One glutamate on the PhiH1 repressor-like protein from Halobacteria sits where all three heavy-chain binding loops of a designed antibody Fv converge. It belongs to a largely acidic site built from helices, nearby loops and a little strand.

The target sequence: MMLLQLPTDRLILEELQDGRNLGANIADEIDRHKKTATKRLNQLEDYGLVRNIGRGVYEITPRGEIALAHIDEYDRESDQLEALIESEIESTE

The starting Fv: VH: QVQLVQSGSEVKKPGASVKVSCKASGYKFTHGKLSWVRQAPGQGLEWMGWIRPLLGKAKYGNNLQGRVTVTTDTSTATAYMEVRSLTSDDTAVYYCARLGEGDIIYFRNVWGQGTLVTVSS VL: DVVMTQSPLSLPVTLGQPASISCRSSQSLVDGNGNTYLNWFQQRPGQSPRRLIYKLSNRDSGVPDRFSGSGSGTTFTLKISRVEAEDVGIYYCMQSLNGLVTFGQGTKVEIK

The two are predicted to dock like this:
């Protein structure tokens, strides 16, 4: 089950759309405490939306890009966003 | 359809200020960053700065010596760019643009139509 | 303070032939995380610019596949494999390292 925390998770995905980055730099760019940003980055990685590529550097995944494109359709009581992600991933193979 | 529609051309005297508006539609204005870029007649493009509307956080280029302020009004989905202490060197077309490093709907490259600001005595 | 230098500044081309524009940066555009902050823009006569290429080699949606970008840390190339009449305009490289943006001087492409 994917439980996003907005706007923080969207801000994280937006920064990573610009390029892979350190969690500490992301926290600074989105005006969040490092601990808060790291907690959300780990959760987004568990959802498969970002990936830790080593040494605290994260990158957005294809699933993360789809999630960001449809982020306004997120509803915490629905799996509609999850279904959109799966549908678009399957159509691109 | 993502659109950025700018205010009309302006003629100013040296020493005055100008404020150009950029109204966004077709996406959530609080998503991503918005840049300002200018182009003097017959010259290349010069980046002026960006703002992240959700946070009100901005960065500026060094080329305008602190004379530029970028702001937003999220209730009207409008960004503003102000240049103070104008000189004839500030005569240019001023663009708002989305210059993010991705190609998804909220980060797709889109430019306003441009606003000519002419500074003449 | 990254300086972007384009060559040539003027490029007369023949329809149907390949064309190539070079861009050099005064410092590496690859950050410590492996991102390459090099973009290419096209400005047709009388129009606003549009992006062709982002992150070195990724084509924007709707950009024809005759456009390609390549390069390494400080030296970059935009290629048009087969020039068409609609390709007339000024082309700019752009860097965005460290969140600060600099454009090259532009290369004017025109049909001879």

Every structure and binding outcome here is a computer prediction, and none has been measured. Numbering runs sequentially along each chain. Binder residues are marked VH or VL, and unmarked residues, such as that glutamate, E14, belong to the target. Each trial makes one substitution in the parent sequence, the best design so far, and only improvements are carried forward.

The first trial is VH K57F, in CDR-H2. The lysine forms a salt bridge with D31 and hydrogen bonds to the backbone of D28 and E29. The phenylalanine form is predicted to grip the target far less tightly. No reliable bound arrangement emerges, but a neutral ring is plausibly a poor replacement for a positive charge at this acidic helix end.

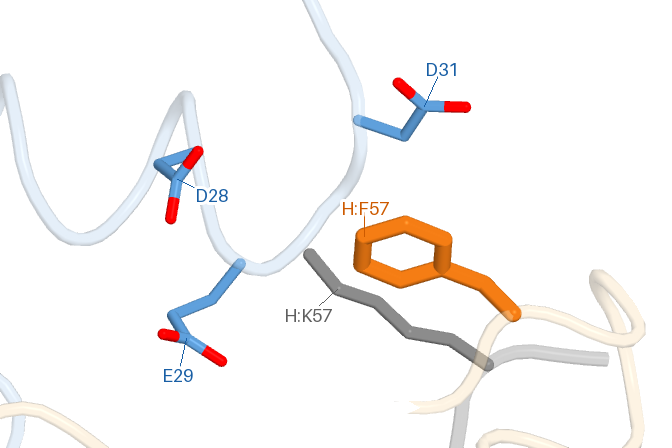
VH K57F, with the old side chain in gray, the new one in orange, and target residues D28, E29 and D31 in blue. Dashes in these pictures mark polar contacts in a single prediction; the discussion ignores those that don't recur across predictions.

VH H31D changes a CDR-H1 histidine that rests against R10 and hydrogen bonds to both R10 and D72. My read of the prediction: probably a large loss in affinity. The complex is too uncertain to supply new contacts. Aspartate might suit R10, but it would also bring negative charge near D72 and E14.

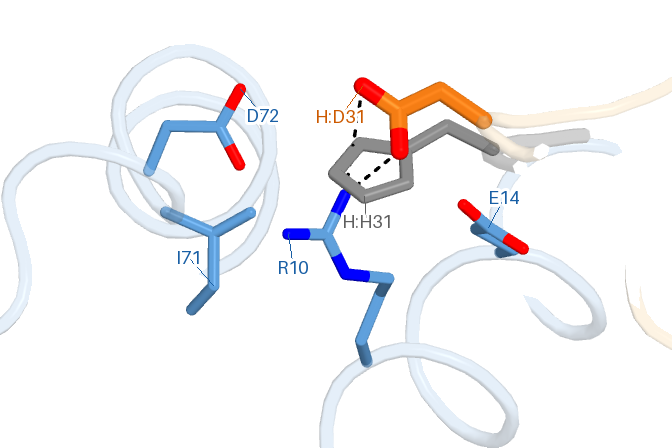
VH H31D beside target residues R10, E14, I71 and D72.

In CDR-H3, VH I104Y replaces an isoleucine lying against L68 and A69. Relative to the parent sequence, predicted affinity stays around baseline, so the isoleucine remains. Tyrosine keeps the A69 contact and exchanges L68 for a hydrogen bond to E88, perhaps an even trade.

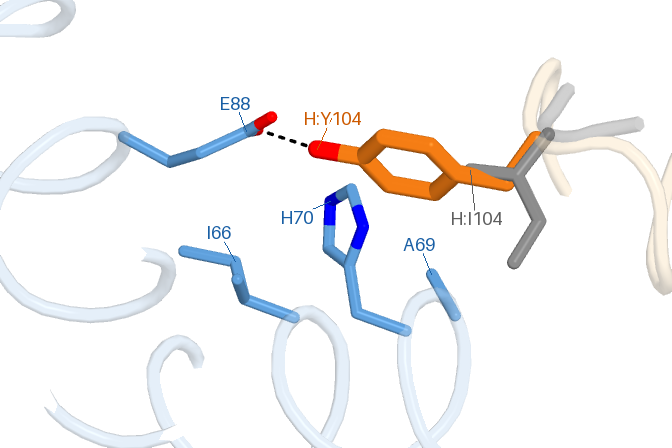
VH I104Y near target residues I66, A69, H70 and E88, with the parent overlaid on the new pose.

Further along that loop, VH F107L shrinks a ring that touches E14, Q17 and L68. The variant's modelled binding roughly parallels that of the parent sequence, which is retained. Leucine reaches only L68, while VH Y106 moves its hydrogen bond from D72 to the L68 backbone. The ring's extra reach seems to add little.

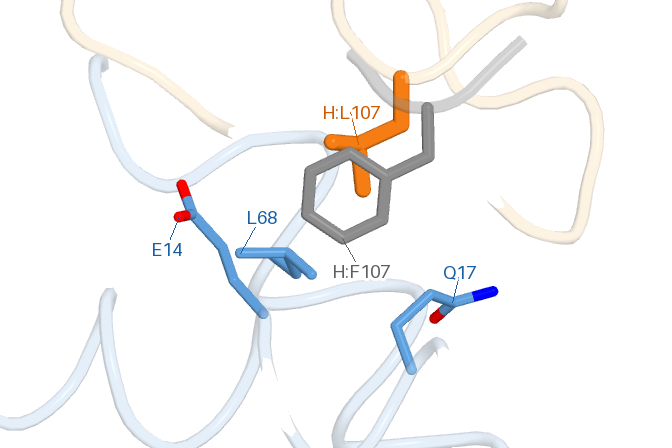
VH F107L with target residues E14, Q17 and L68.

VH L55Y enlarges a CDR-H2 leucine that nestles against I30. In this variant, the binder's predicted hold is much weaker. There is no dependable pose to inspect, though the space beside I30 may be too tight for a long, rigid ring with a polar tip.

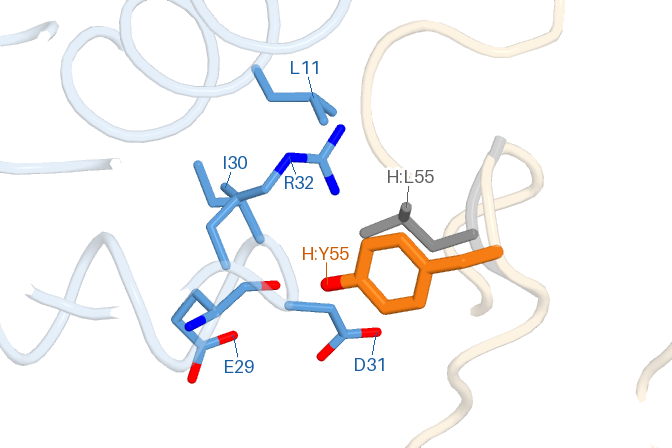
VH L55Y laid onto the parent's pose, among target residues L11, E29, I30, D31 and R32.

VL V30A trims a CDR-L1 valine that makes no consistent contact with the target. The substitution strengthens predicted binding and joins the parent sequence. The alanine's backbone hydrogen bonds to R20. Across the interface, VH W50 and VH K59 settle against E29, and VH K57 gains a salt bridge to D28 while losing its bond to the E29 backbone. The smaller side chain may let the whole Fv seat differently.

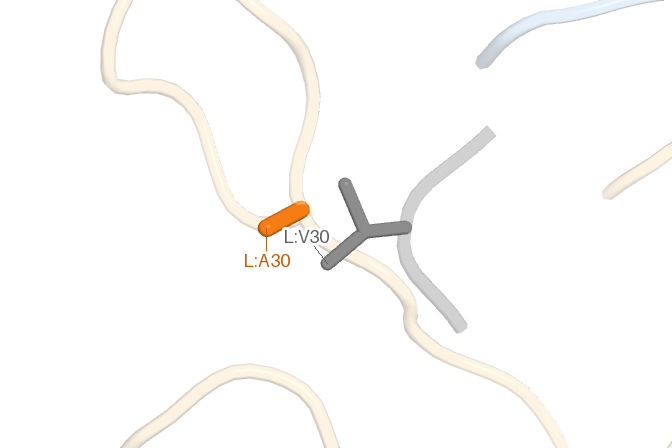
VL V30A, with the parent overlaid on the new pose and no target residue close enough to draw.

Nearby, VL S28D alters a serine whose backbone hydrogen bonds to R20. The aspartate form is expected to grip less tightly. It has no lasting target contact, and the VH W50 contact with E29 and the VH K57 bridge to D28 disappear. Serine may support a loop shape that presents the backbone to R20.

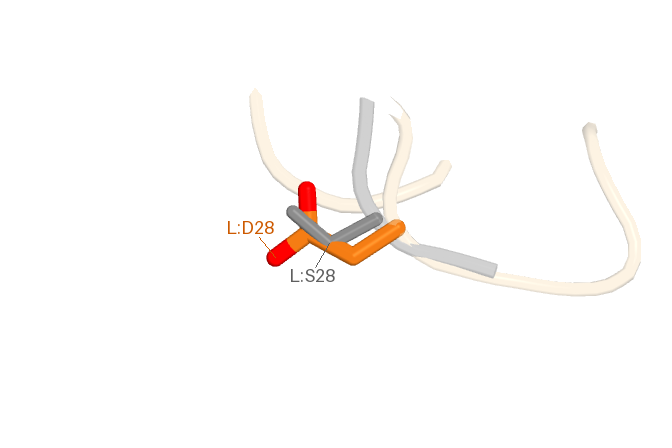
VL S28D, with the parent superimposed on the new pose and no target residue in range.

VH R52K swaps one positive residue for another in CDR-H2, where arginine lies against L11 and forms salt bridges with E14 and E15. I read the computed result as a probable loss in affinity. Lysine keeps E15 and turns toward E29, giving up L11 and E14. Charge alone appears insufficient: arginine's broad, flat tip can span neighboring glutamates in a way lysine's amine does not.

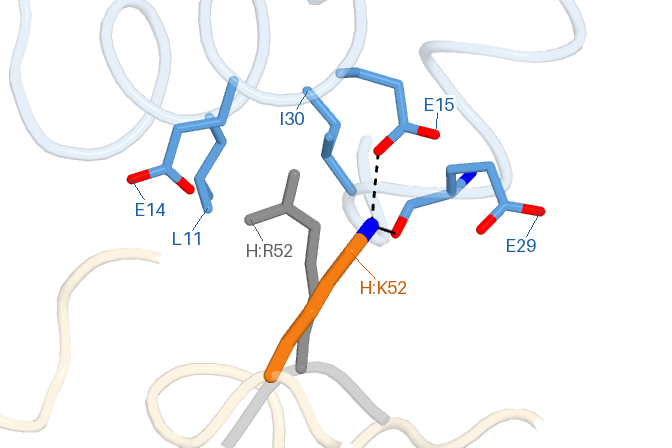
VH R52K among target residues L11, E14, E15, E29 and I30.

VL D31Y replaces a CDR-L1 aspartate that touches E59 despite their shared negative charge. Against the parent sequence, it lowers predicted affinity. Tyrosine lies on G19 and R20 instead, while VH W50 and VH K59 lose their packing with E29 and VH Y106 shifts from D72 to E14. Those rearrangements may cost more than relieving the repulsion saves.

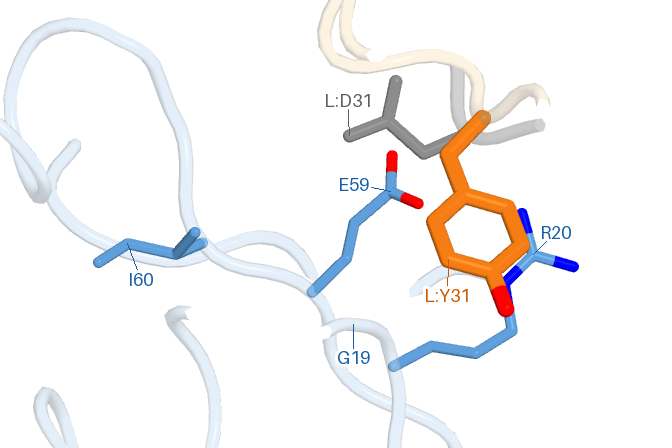
VL D31Y with target residues G19, R20, E59 and I60.

Next door, VL G32D adds a side chain to a glycine whose backbone hydrogen bonds to E59, on a target strand. This variant underperforms the parent sequence in modelled binding. The backbone bond survives, but the new carboxylate sits near that of E59, making repulsion a likely cause.

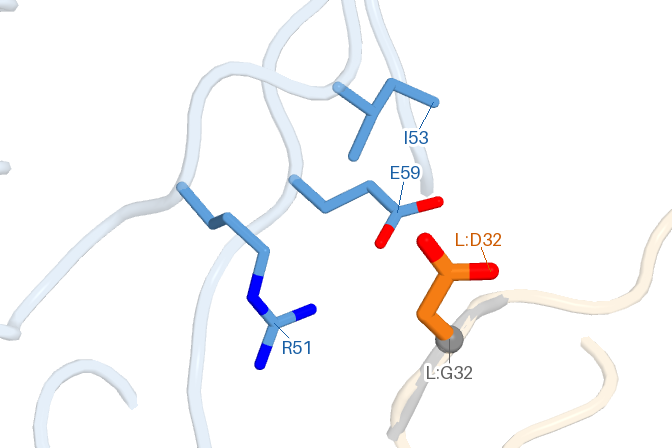
VL G32D beside target residues R51, I53 and E59.

On the other chain, VH G32R changes the CDR-H1 glycine whose backbone hydrogen bonds to E14. The binder's computed hold becomes far weaker, and no trustworthy pose is found. Arginine would complement E14 in charge, but where the backbone approaches this closely there may be no room for it.

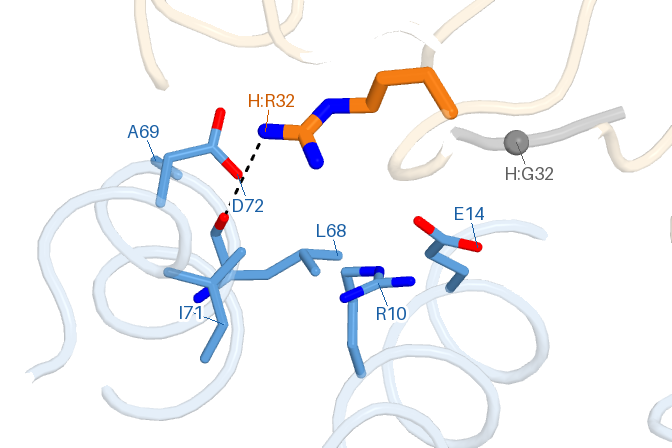
VH G32R among target residues R10, E14, L68, A69, I71 and D72.

VL G32S returns to the glycine whose backbone bonds to E59. This substitution strengthens modelled binding and is carried forward alongside VL V30A. Serine preserves the backbone bond and adds a side-chain hydrogen bond to E59, although some bonds elsewhere lapse, including that of VL A30 to R20. A neutral hydroxyl seems to suit this glutamate where aspartate's charge did not.

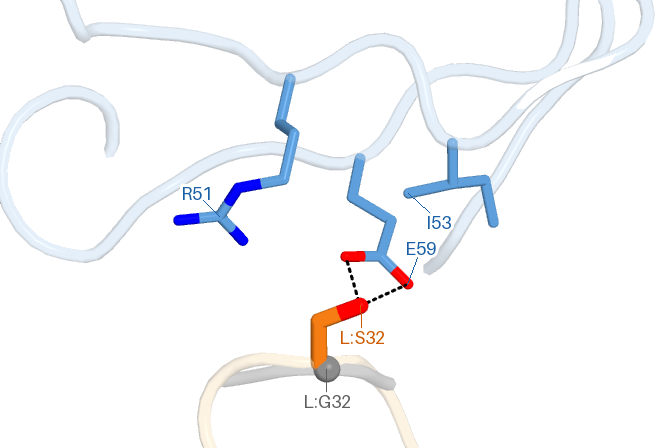
VL G32S beside target residues R51, I53 and E59.

VL S28A removes the hydroxyl from the CDR-L1 serine whose backbone meets R20. The alanine form is predicted to grip less tightly. The R20 bond goes, as do the bonds from VH K59 and VL N98 to N25. Since alanine and aspartate both lose R20, a role for serine in shaping the loop fits better than an explanation based on charge.

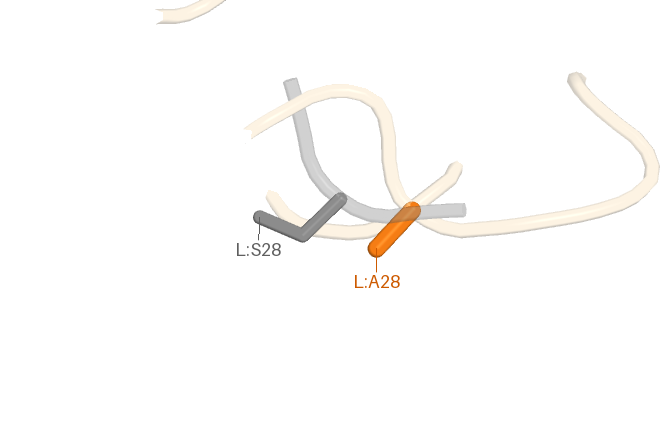
VL S28A, with the parent overlaid on the new pose and no target residue near enough to show.

VH F107G strips away the CDR-H3 side chain that touches E14, Q17 and L68. My reading of the prediction is probably no real difference in affinity, and the parent sequence stands. Glycine makes no stable contact, but VH G102 now bonds to D18, VH Y106 bonds to E14, and VH I105 takes over A69 from VH I104. As with leucine, the loop seems able to adjust to losing the ring.

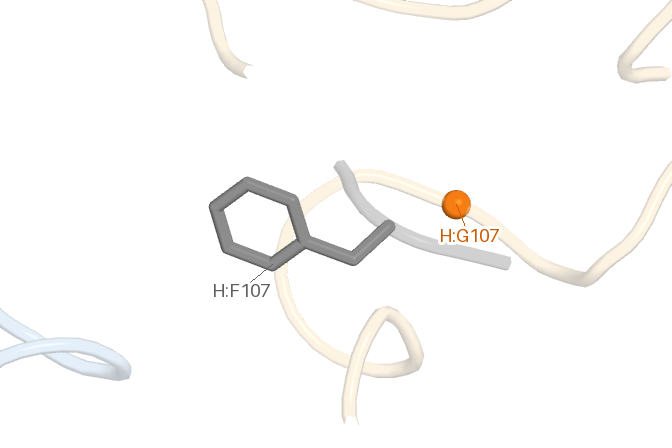
VH F107G, with the parent superimposed on the new pose and no target residue within drawing distance.

VH K57W revisits the CDR-H2 lysine, which now lies against D28 and E29 and engages D28 through both a salt bridge and a bond to its backbone. Compared with the parent sequence, predicted affinity falls sharply. Tryptophan keeps the backbone bond and touches E29 and D31, but cannot form the salt bridge. VH K59 switches its own bridge from E29 to D28 and releases N25. Both aromatic replacements point to a need for lysine's charge, and perhaps its flexibility.

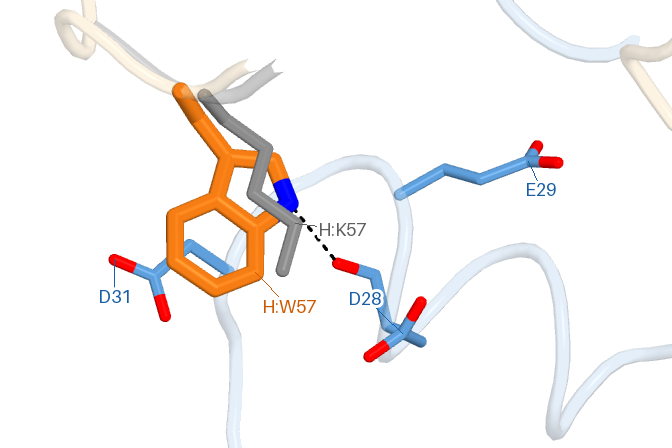
VH K57W with target residues D28, E29 and D31.

In CDR-L3, VL N98Q lengthens an asparagine whose backbone hydrogen bonds to N25 and to the backbone of R20. The variant outperforms the parent sequence in predicted binding and replaces it. Glutamine keeps N25 and trades the R20 bond for packing against N21. Meanwhile VL A30 and VL D31 gain hydrogen bonds to R20, and VH K33 gains a salt bridge to E29. The benefit may come from both the longer reach and these wider adjustments.

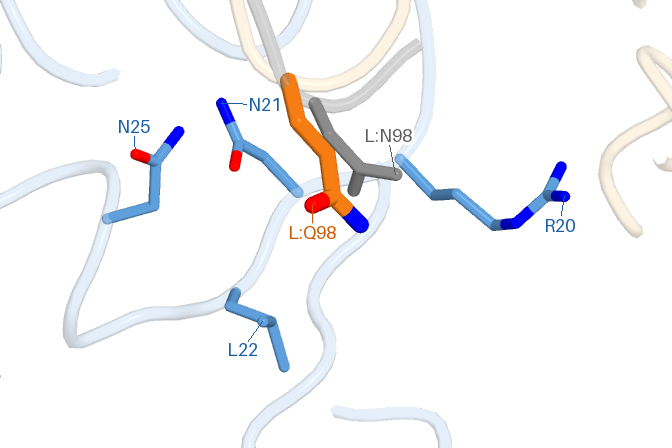
VL N98Q near target residues R20, N21, L22 and N25.

VL Y37D replaces a CDR-L1 tyrosine that covers D18 and G19 in a target loop. Here the binder's expected hold is weaker. Aspartate only grazes D18, VL D31 loses its packing and hydrogen bond with R20, and VH K33 loses its bridge to E29. A short acid probably cannot fill the ring's place, especially beside another acid.

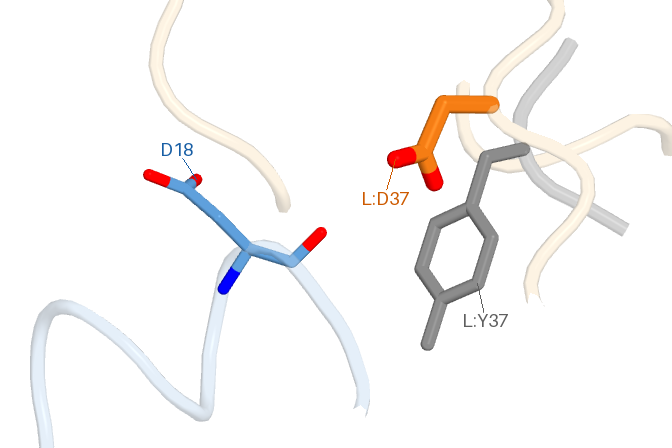
VL Y37D beside target residue D18, with the parent overlaid on the new pose.

VH E101N neutralizes a CDR-H3 glutamate that rests against the similarly charged D18 and hydrogen bonds to it through its backbone. The substitution leaves predicted binding about as it is and is not kept. Asparagine retains the backbone bond and adds a side-chain bond to D18. The contacts do not explain why this friendlier pairing brings no gain.

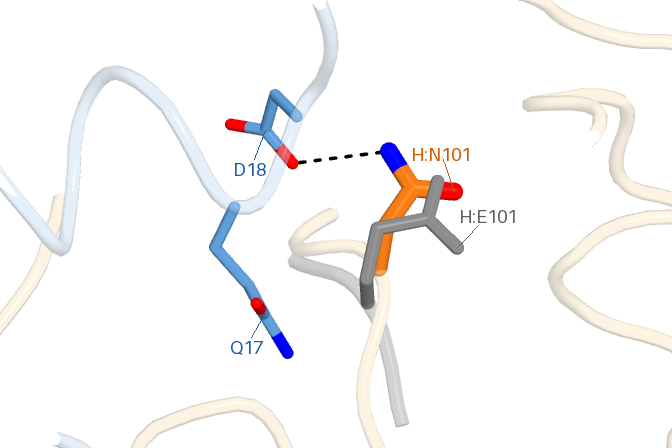
VH E101N with target residues Q17 and D18.

The best design overall combines VL V30A, VL G32S and VL N98Q. It is predicted to bind far better than the starting Fv, with a confidently modelled interface.

Its sequence: VH: QVQLVQSGSEVKKPGASVKVSCKASGYKFTHGKLSWVRQAPGQGLEWMGWIRPLLGKAKYGNNLQGRVTVTTDTSTATAYMEVRSLTSDDTAVYYCARLGEGDIIYFRNVWGQGTLVTVSS VL: DVVMTQSPLSLPVTLGQPASISCRSSQSLADSNGNTYLNWFQQRPGQSPRRLIYKLSNRDSGVPDRFSGSGSGTTFTLKISRVEAEDVGIYYCMQSLQGLVTFGQGTKVEIK

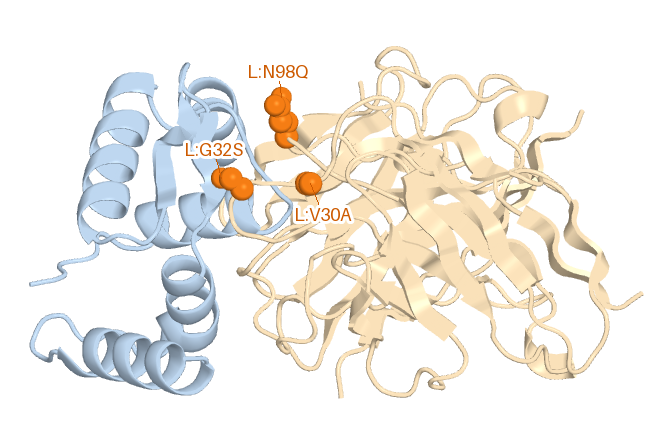
The whole final complex, with the target in pale blue, the binder in pale orange, and the side chains of VL V30A, VL G32S and VL N98Q as orange spheres.

Against this target, the predictions favor a heavy chain that brings positive charge to the acidic helices: arginine at VH 52 for E14 and E15, and lysine at VH 57 for D28. VH K33 and VH K59 add salt bridges, though neither was varied. The predictions also prefer histidine at VH 31 by R10 and D72, glycine at VH 32 against E14, and leucine at VH 55 on L11 and I30. CDR-H3 is more forgiving, at least for the substitutions tried at VH 101, 104 and 107.

On the light chain, they favor small residues in the loop facing R20 and E59, namely serine at VL 28 and 32 and alanine at VL 30. Aspartate at VL 31 pairs with R20, tyrosine at VL 37 covers D18 and G19, and glutamine at VL 98 reaches N21. The changes to avoid, by these predictions, are aromatic rings at VH 55, VH 57 or VL 31, a long side chain at VH 32, and new negative charges in CDR-H1 or CDR-L1.